The target is bacterial bS20, a protein of the small ribosomal subunit. The site is a helical surface where hydrophobic side chains lie among polar and charged ones, and the binder is a 120-residue nanobody.

Target: MPHHKAYKKSMRKDARARQENRAYRSQMRSIVRKVRESRTQAEGQEVLRQAVSILDHLASKGVIHRNNASNHKSKLSQYVAKLPA

Starting nanobody: QVQLQESGGGLVQAGGSLRLSCAASGSISSAIYVGWYRQAPGKEREQVAGIDVIDSTYYADSVKGRFTISRDNDTVYLQMNSLKPEDTAVYYCAADFPDPRRPGSFVRYWGQGTQVTVSS

Predicted structure:
């Protein structure tokens, strides 16, 4: 019965994926926080550039879907656009 | 194309400290993410720490509070304190760089590794 082997492999894969997802979710929270901590458009644009690169990296690794990455980029860009010059 | 070089490994007594360094042939500051990984004989490679371009850090539960990852413009470091025999492994750095030929894509490069041995 292949179910036992596939089940064990899936359980080990799930445990490893949970560890990797914790690392990447911490990245996601940190970039959002750093963008929200920006006080000017100049500061925010630099942090946003780095955040876009990080979101692209996470999408390239398959940790987040590219649509999720695009939604985050859009929300963060809108936030930065409202900051004072 | 990019070559990574680890240094700082060696033999140390339990409770001791070591500081590992990782440098790139170009500039490590161009990497979007740098991680430290380790592999003991007969075990799978595991990530112990990571740092991104905005200094967001990650640590495996087994090393939290004992290991600290940091970087400057040229080098990424892993400070390892309160070392235990179970920390004995080959330590590798790996860095993800943007792929200039495929926008939005990244390439991971690995160092050759440095041995850390913690004696009881």
């Amino acid at each position: 019965m292949p179910h036992h082997k596939a089940y064990k492999k899936s359980m080990r894969k799930d445990a490893r994926a949970r560890q990797e997802n914790r690392a990447y979710r911490s990245q996601m929270r940190s970039i959002v926080r750093k963008v929200r901590e920006s006080r000017t458009q100049a500061e925010g644009q630099e942090v946003l550039r780095q955040a876009v690169s990080i979101l692209d990296h996470l999408a390239s690794k398959g940790v987040i879907h590219r649509n999720n990455a695009s939604n985050h980029k859009s929300k963060l860009s809108q936030y930065v656009a409202k900051l004072p010059a | 194309q990019v070559q990574l070089q680890e240094s700082g490994g060696g033999l140390v007594q339990a409770g001791g400290s070591l500081r590992l360094s990782c440098a790139a042939s170009g500039s490590i500051s161009s990497a979007i993410y740098v991680g430290w990984y380790r592999q003991a004989p007969g075990k799978e490679r595991e990530q112990v720490a990571g740092i991104d371009v905005i200094d967001s850090t990650y640590y495996a539960d087994s090393v939290k509070g004992r290991f600290t990852i940091s970087r400057d413009n040229d080098t990424v470091y892993l400070q390892m304190n309160s070392l235990k025999p179970e920390d004995t492994a080959v330590y590798y750095c790996a860095a993800d760089f943007p792929d200039p030929r495929r926008p939005g894509s990244f390439v991971r490069y690995w160092g050759q590794g440095t041995q850390v041995t913690v004696s009881s």

Every structure and change in binding here is a computed prediction, with nothing measured at the bench. Numbering runs sequentially along each chain, without an antibody scheme. Each step alters the parent, the best design so far. Substitutions are always in the nanobody, whose binding loops are CDR1, CDR2 and CDR3.

## Step 1: V53I, G104E, F106G

In CDR2, V53 rests on target Q50 and I54. In CDR3, G104 grazes target D56 and S60, while F106 lies against both and H57. Is this variant predicted to bind more strongly than the parent, or more weakly?

Result: More weakly. No reliable pose emerges. Losing the phenyl ring is a plausible cause, though the three substitutions cannot be separated.

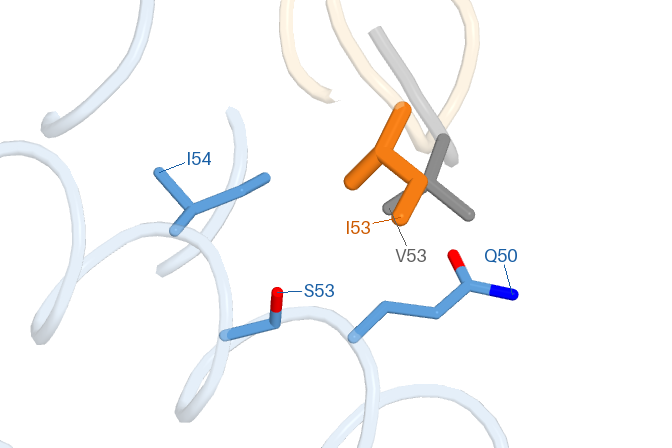
V53I beside target Q50, S53 and I54, with the old side chain gray, the new one orange and target residues blue. The close-ups each come from a single predicted structure, whose polar contacts are dashed; the text goes by what most predictions agree on, which may be fewer bonds.

## Step 2: I54V, G104D

The nanobody's I54, in CDR2, nestles among target I31, K34, Q50 and I54, and G104 skims target D56. True or false: these substitutions strengthen predicted binding.

Result: False; it weakens, and the placement becomes uncertain. Valine may underfill the patch, and aspartate may repel target D56.

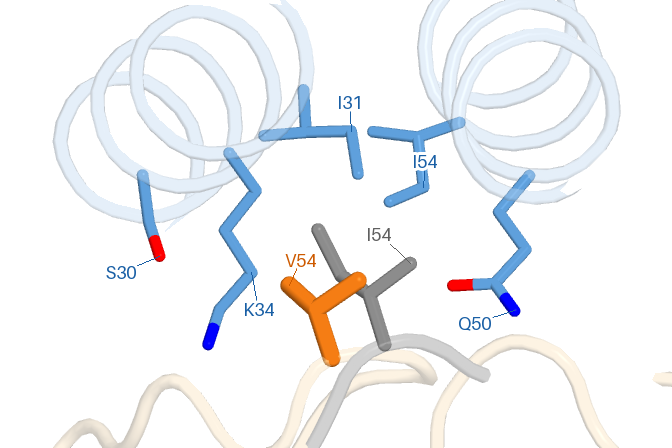
I54V among target I31, K34, Q50 and I54.

## Step 3: Y33V, S56K, F106L

CDR1's Y33 contacts target Q27 and H57, CDR2's S56 hydrogen-bonds to target S30, and F106 also meets H57. Does the variant gain or lose affinity?

Result: It loses predicted affinity, with no dependable pose. Removing aromatic rings from around target H57 may leave it poorly covered.

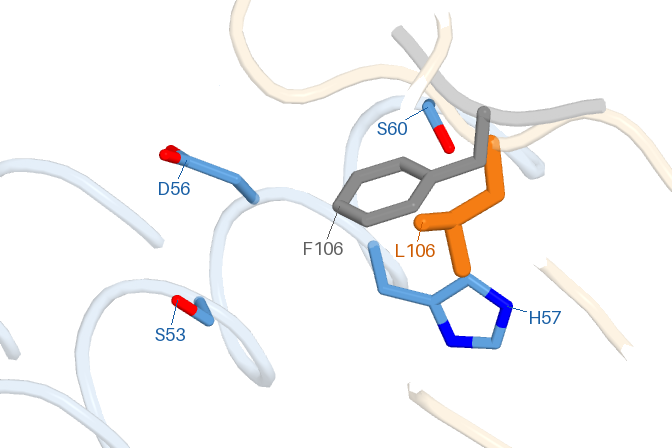
F106L overlaid on the parent's pose, near target D56, H57 and S60.

## Step 4: V53L, R102N

V53 touches target Q50 and I54, whereas R102 in CDR3 has no lasting partner. Does modelled binding match, exceed or fall short of the parent's?

Result: It falls short. Leucine may fit less neatly than valine, but the complex is too uncertain to show this.

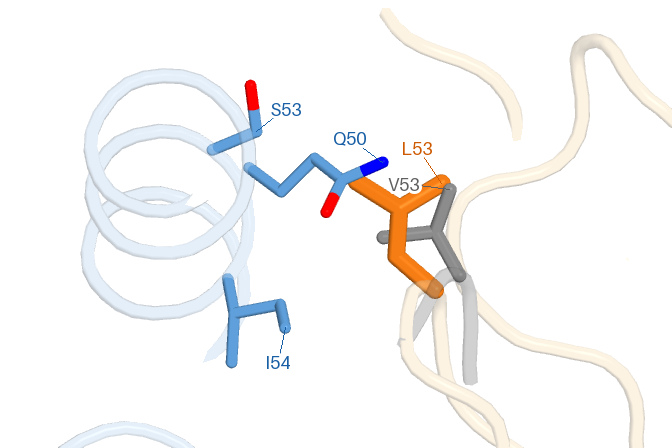
V53L on the parent's pose, beside target Q50, S53 and I54.

## Step 5: D96S, G104T

D96 in CDR3 leans on target H57 and hydrogen-bonds to it, while G104 brushes target D56 and S60. Suppose we replace both: what happens to binding?

Result: Predicted binding decreases, and the pose is unresolved. Serine may be too short to reach the histidine.

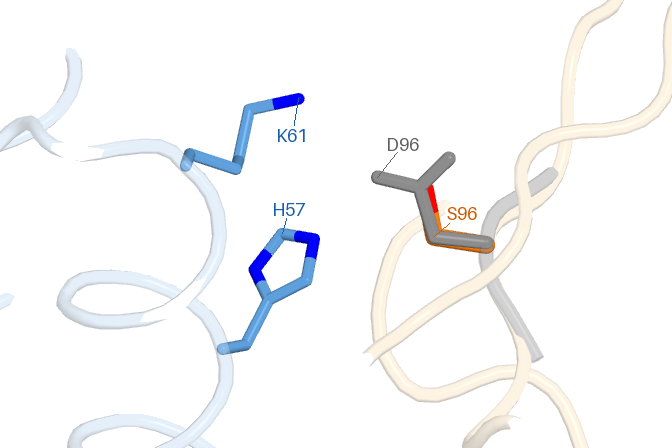
D96S on the parent's pose, near target H57 and K61.

## Step 6: D55Y, S56D, R108W

CDR2's D55 just reaches target K34, S56 bonds to target S30, and CDR3's R108 sits near the similarly positive target K61. True or false: the variant no longer binds as well as the parent.

Result: True; it is predicted to bind less well, with no clear placement. Any relief from repulsion may be outweighed by larger side chains in CDR2.

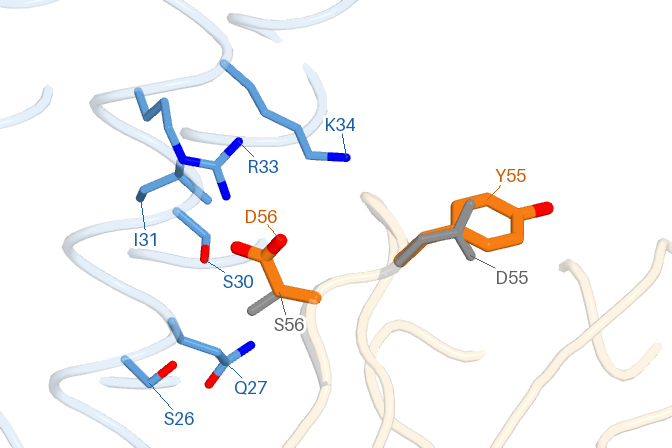
S56D and D55Y on the parent's pose, near target Q27, S30 and K34.

## Step 7: I32T, R108L

I32 in CDR1 presses against target S53, I54 and H57, and R108 neighbors target K61. Should we expect a stronger binder or a weaker one?

Result: A weaker one is predicted, and its contacts are uncertain. Threonine's hydroxyl may suit the surface around target I54 poorly.

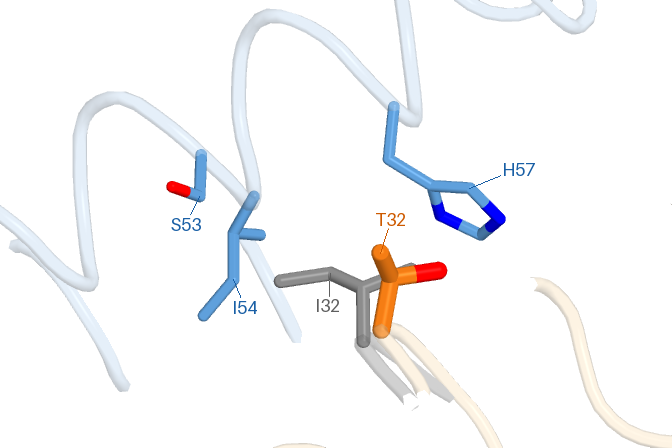
I32T on the parent's pose, against target S53, I54 and H57.

## Step 8: D52E, D96P

CDR2's D52 hydrogen-bonds to target Q27, as D96 does to target H57. True or false: this pair improves binding.

Result: False; computed binding weakens, without a convincing pose. Glutamate may overshoot its partner, and proline cannot reproduce aspartate's side-chain hydrogen bond.

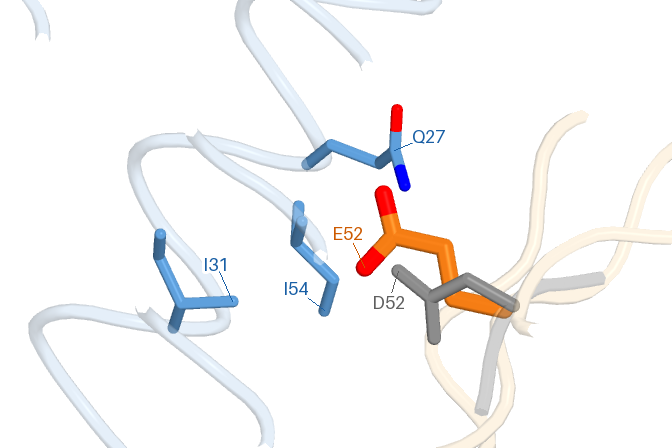
D52E on the parent's pose, near target Q27, I31 and I54.

## Step 9: I32T, D52E, S56V

I32 covers target S53, I54 and H57, while D52 and S56 bond to target Q27 and S30 respectively. Is affinity gained or lost?

Result: Predicted affinity is lost, and the nanobody cannot be placed reliably. I32T and D52E each appear in a second weaker variant, but neither is tested alone.

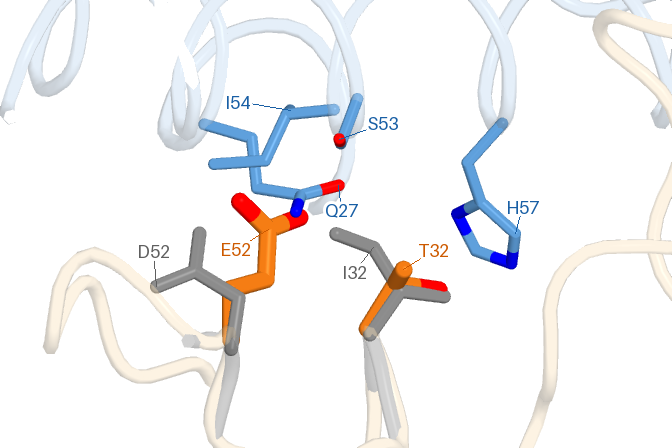
D52E and I32T on the parent's pose, near target Q27, I54 and H57.

## Step 10: Y33L, F106Y

Y33 and F106 both lie against target H57, and Y33 also meets target Q27. Does the variant retain the parent's binding, exceed it or fall short?

Result: Modelled binding falls short, with a doubtful pose. Keeping a ring at 106 is not enough here; the added hydroxyl or the ring lost at 33 could be responsible.

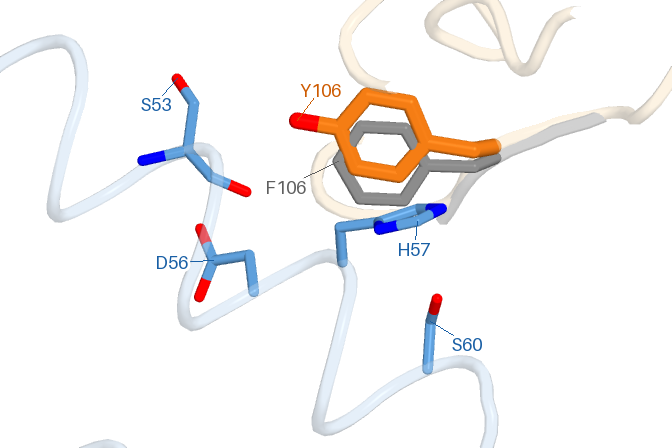
F106Y on the parent's pose, beside target D56, H57 and S60.

## Step 11: I32Y, Y58V, F106R

I32 and F106 share target H57, and CDR2's Y58 rests on target A23. What happens to binding if all three change?

Result: Predicted binding stays about the same, in a different pose. Y32 meets target N21 and V63, R106 hydrogen-bonds to the backbone of target G62 and V63, and V58 has no stable contact. The tie therefore says little about the original site, and the starting design remains the parent.

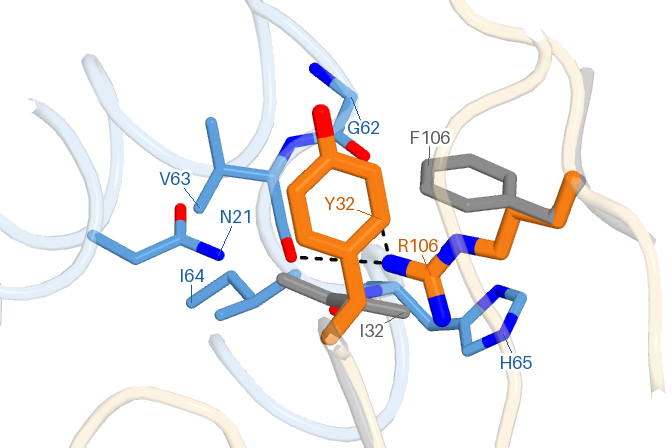
F106R and I32Y near target N21, G62 and V63, with the parent overlaid on the new pose.

## Step 12: I32V, D55G

I32 sits on target S53, I54 and H57, while D55 only grazes target K34. True or false: this variant binds less well than the parent.

Result: False; it is predicted to bind far better and becomes the parent. V32 keeps the same partners, and G55 has no steady one. The nanobody's I54 gains contact with target S30, and its D61 forms a salt bridge with target R22, although its K64 also nears that positive charge. Y33 and D52 stop packing against target Q27, and the nanobody's I54 loses its backbone hydrogen bond to target K34.

Glycine's flexibility or valine's smaller size may let the loops settle more favorably, but neither substitution can take the credit alone.

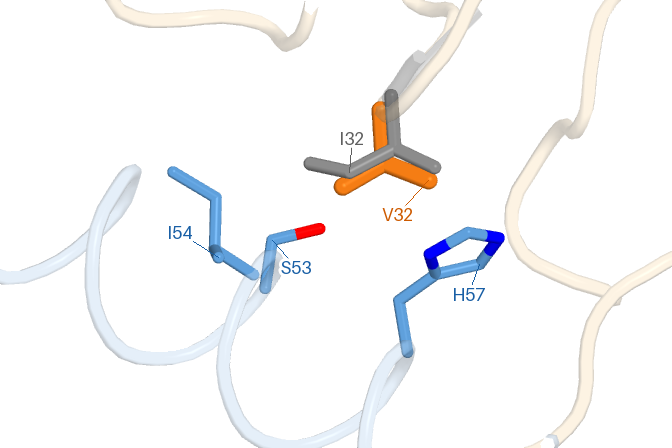
I32V against target S53, I54 and H57.

## Step 13: V53L, Y59W, G104S

In the new parent, V53 contacts target Q50 and I54, CDR2's Y59 has no regular partner, and G104 skims target D56 and S60. Is this variant stronger or weaker?

Result: Weaker, by prediction. L53 keeps valine's partners, W59 brushes target Q19, and S104 hydrogen-bonds to target D56. However, D52 loses its packing against target I54, perhaps displaced by the larger leucine. An added hydrogen bond does not guarantee a better design.

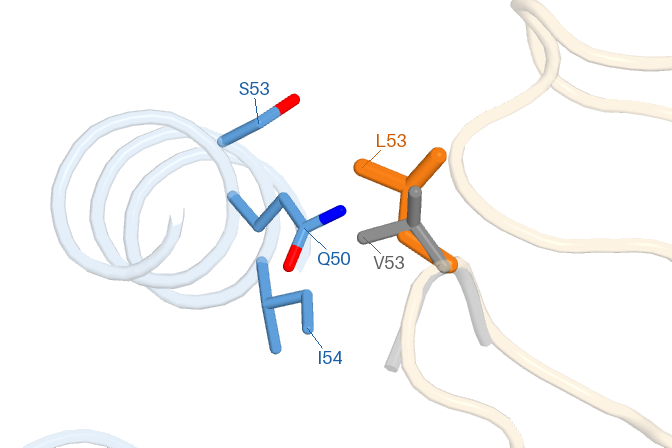
V53L beside target Q50, S53 and I54.

## Step 14: Y58G, D96L

Y58 now lies on target Q19 and A23 and hydrogen-bonds to Q19, while D96 still bonds to target H57. True or false: these substitutions strengthen binding.

Result: False; predicted binding is far weaker, with no trustworthy pose. Both replacements remove hydrogen-bonding groups, and glycine also removes a broad ring, which probably contributes.

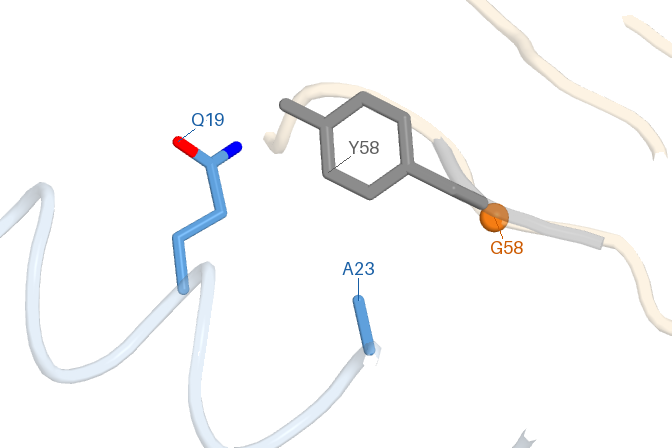
Y58G on the parent's pose, near target Q19 and A23.

## Step 15: Y33I, S56D, F106R

Y33 touches target H57, S56 bonds to target S26 and leans on Q27, and F106 covers target D56, H57 and S60. Does affinity rise or fall?

Result: Computed affinity falls sharply, and no clear pose remains. As in step 3, stripping the rings from around target H57 is a likely cost.

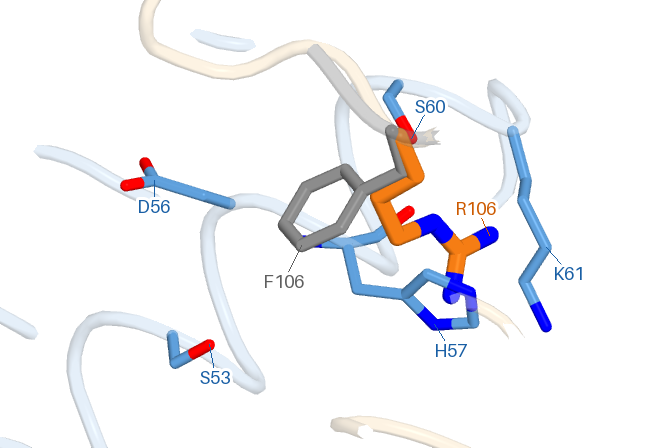
F106R on the parent's pose, near target D56, H57, S60 and K61.

## Step 16: I54L, S56G, G104Q

The nanobody's I54 contacts target S30, I31, K34, Q50 and I54. S56 meets target S26 and Q27, and G104 grazes target D56 and S60. Does the variant match, exceed or fall short of the parent?

Result: Its predicted binding exceeds the parent's, and it is kept. L54 leaves target S30, reaches V47 and A51, and restores the backbone hydrogen bond to K34. G56 just brushes target K34, Q104 rests on target D56, and the nanobody's K64 no longer sits near target R22. Leucine may fill the hydrophobic patch better, though its effect is not isolated.

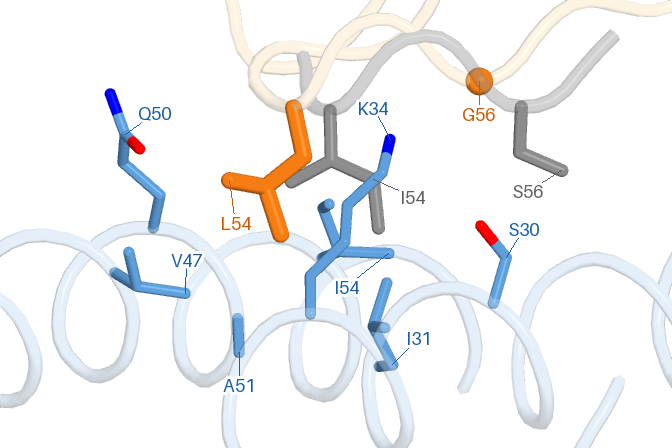
I54L and S56G near target I31, K34, V47, Q50, A51 and I54.

## What the target wants

The best design carries I32V, I54L, D55G, S56G and G104Q. Its interface is confidently modelled, and it is predicted to bind far better than the start.

Final nanobody: QVQLQESGGGLVQAGGSLRLSCAASGSISSAVYVGWYRQAPGKEREQVAGIDVLGGTYYADSVKGRFTISRDNDTVYLQMNSLKPEDTAVYYCAADFPDPRRPQSFVRYWGQGTQVTVSS

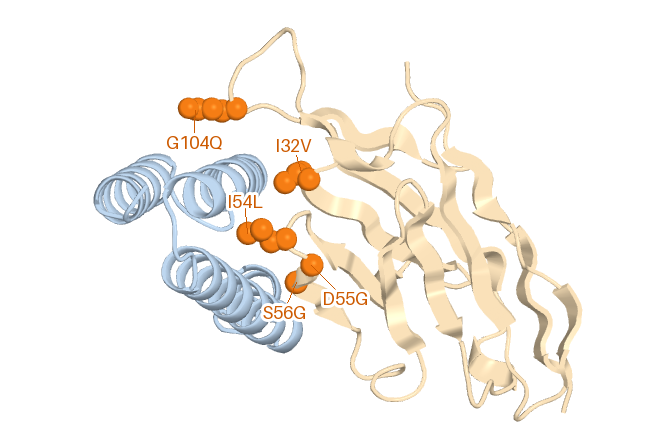
The final complex, with the target pale blue, the nanobody pale orange and side chains that differ from the start as orange spheres.

The predictions favor well-fitted aliphatic side chains around target I54: valines at nanobody positions 32 and 53, and a leucine at 54 that also reaches target I31, V47 and A51. Around target H57, they favor the rings of Y33 and F106 with a hydrogen bond from D96. The short D52 bonds to target Q27, Y58 covers target A23, and neutral Q104 lies against target D56. Glycines at nanobody positions 55 and 56 accompany the gains, possibly by letting CDR2 adjust.

They argue against replacing those rings or the aspartates at 52 and 96, enlarging V53 or S56, putting threonine at 32, or placing an acid at 104 beside target D56. Since every step combines substitutions, each single-position preference remains an inference.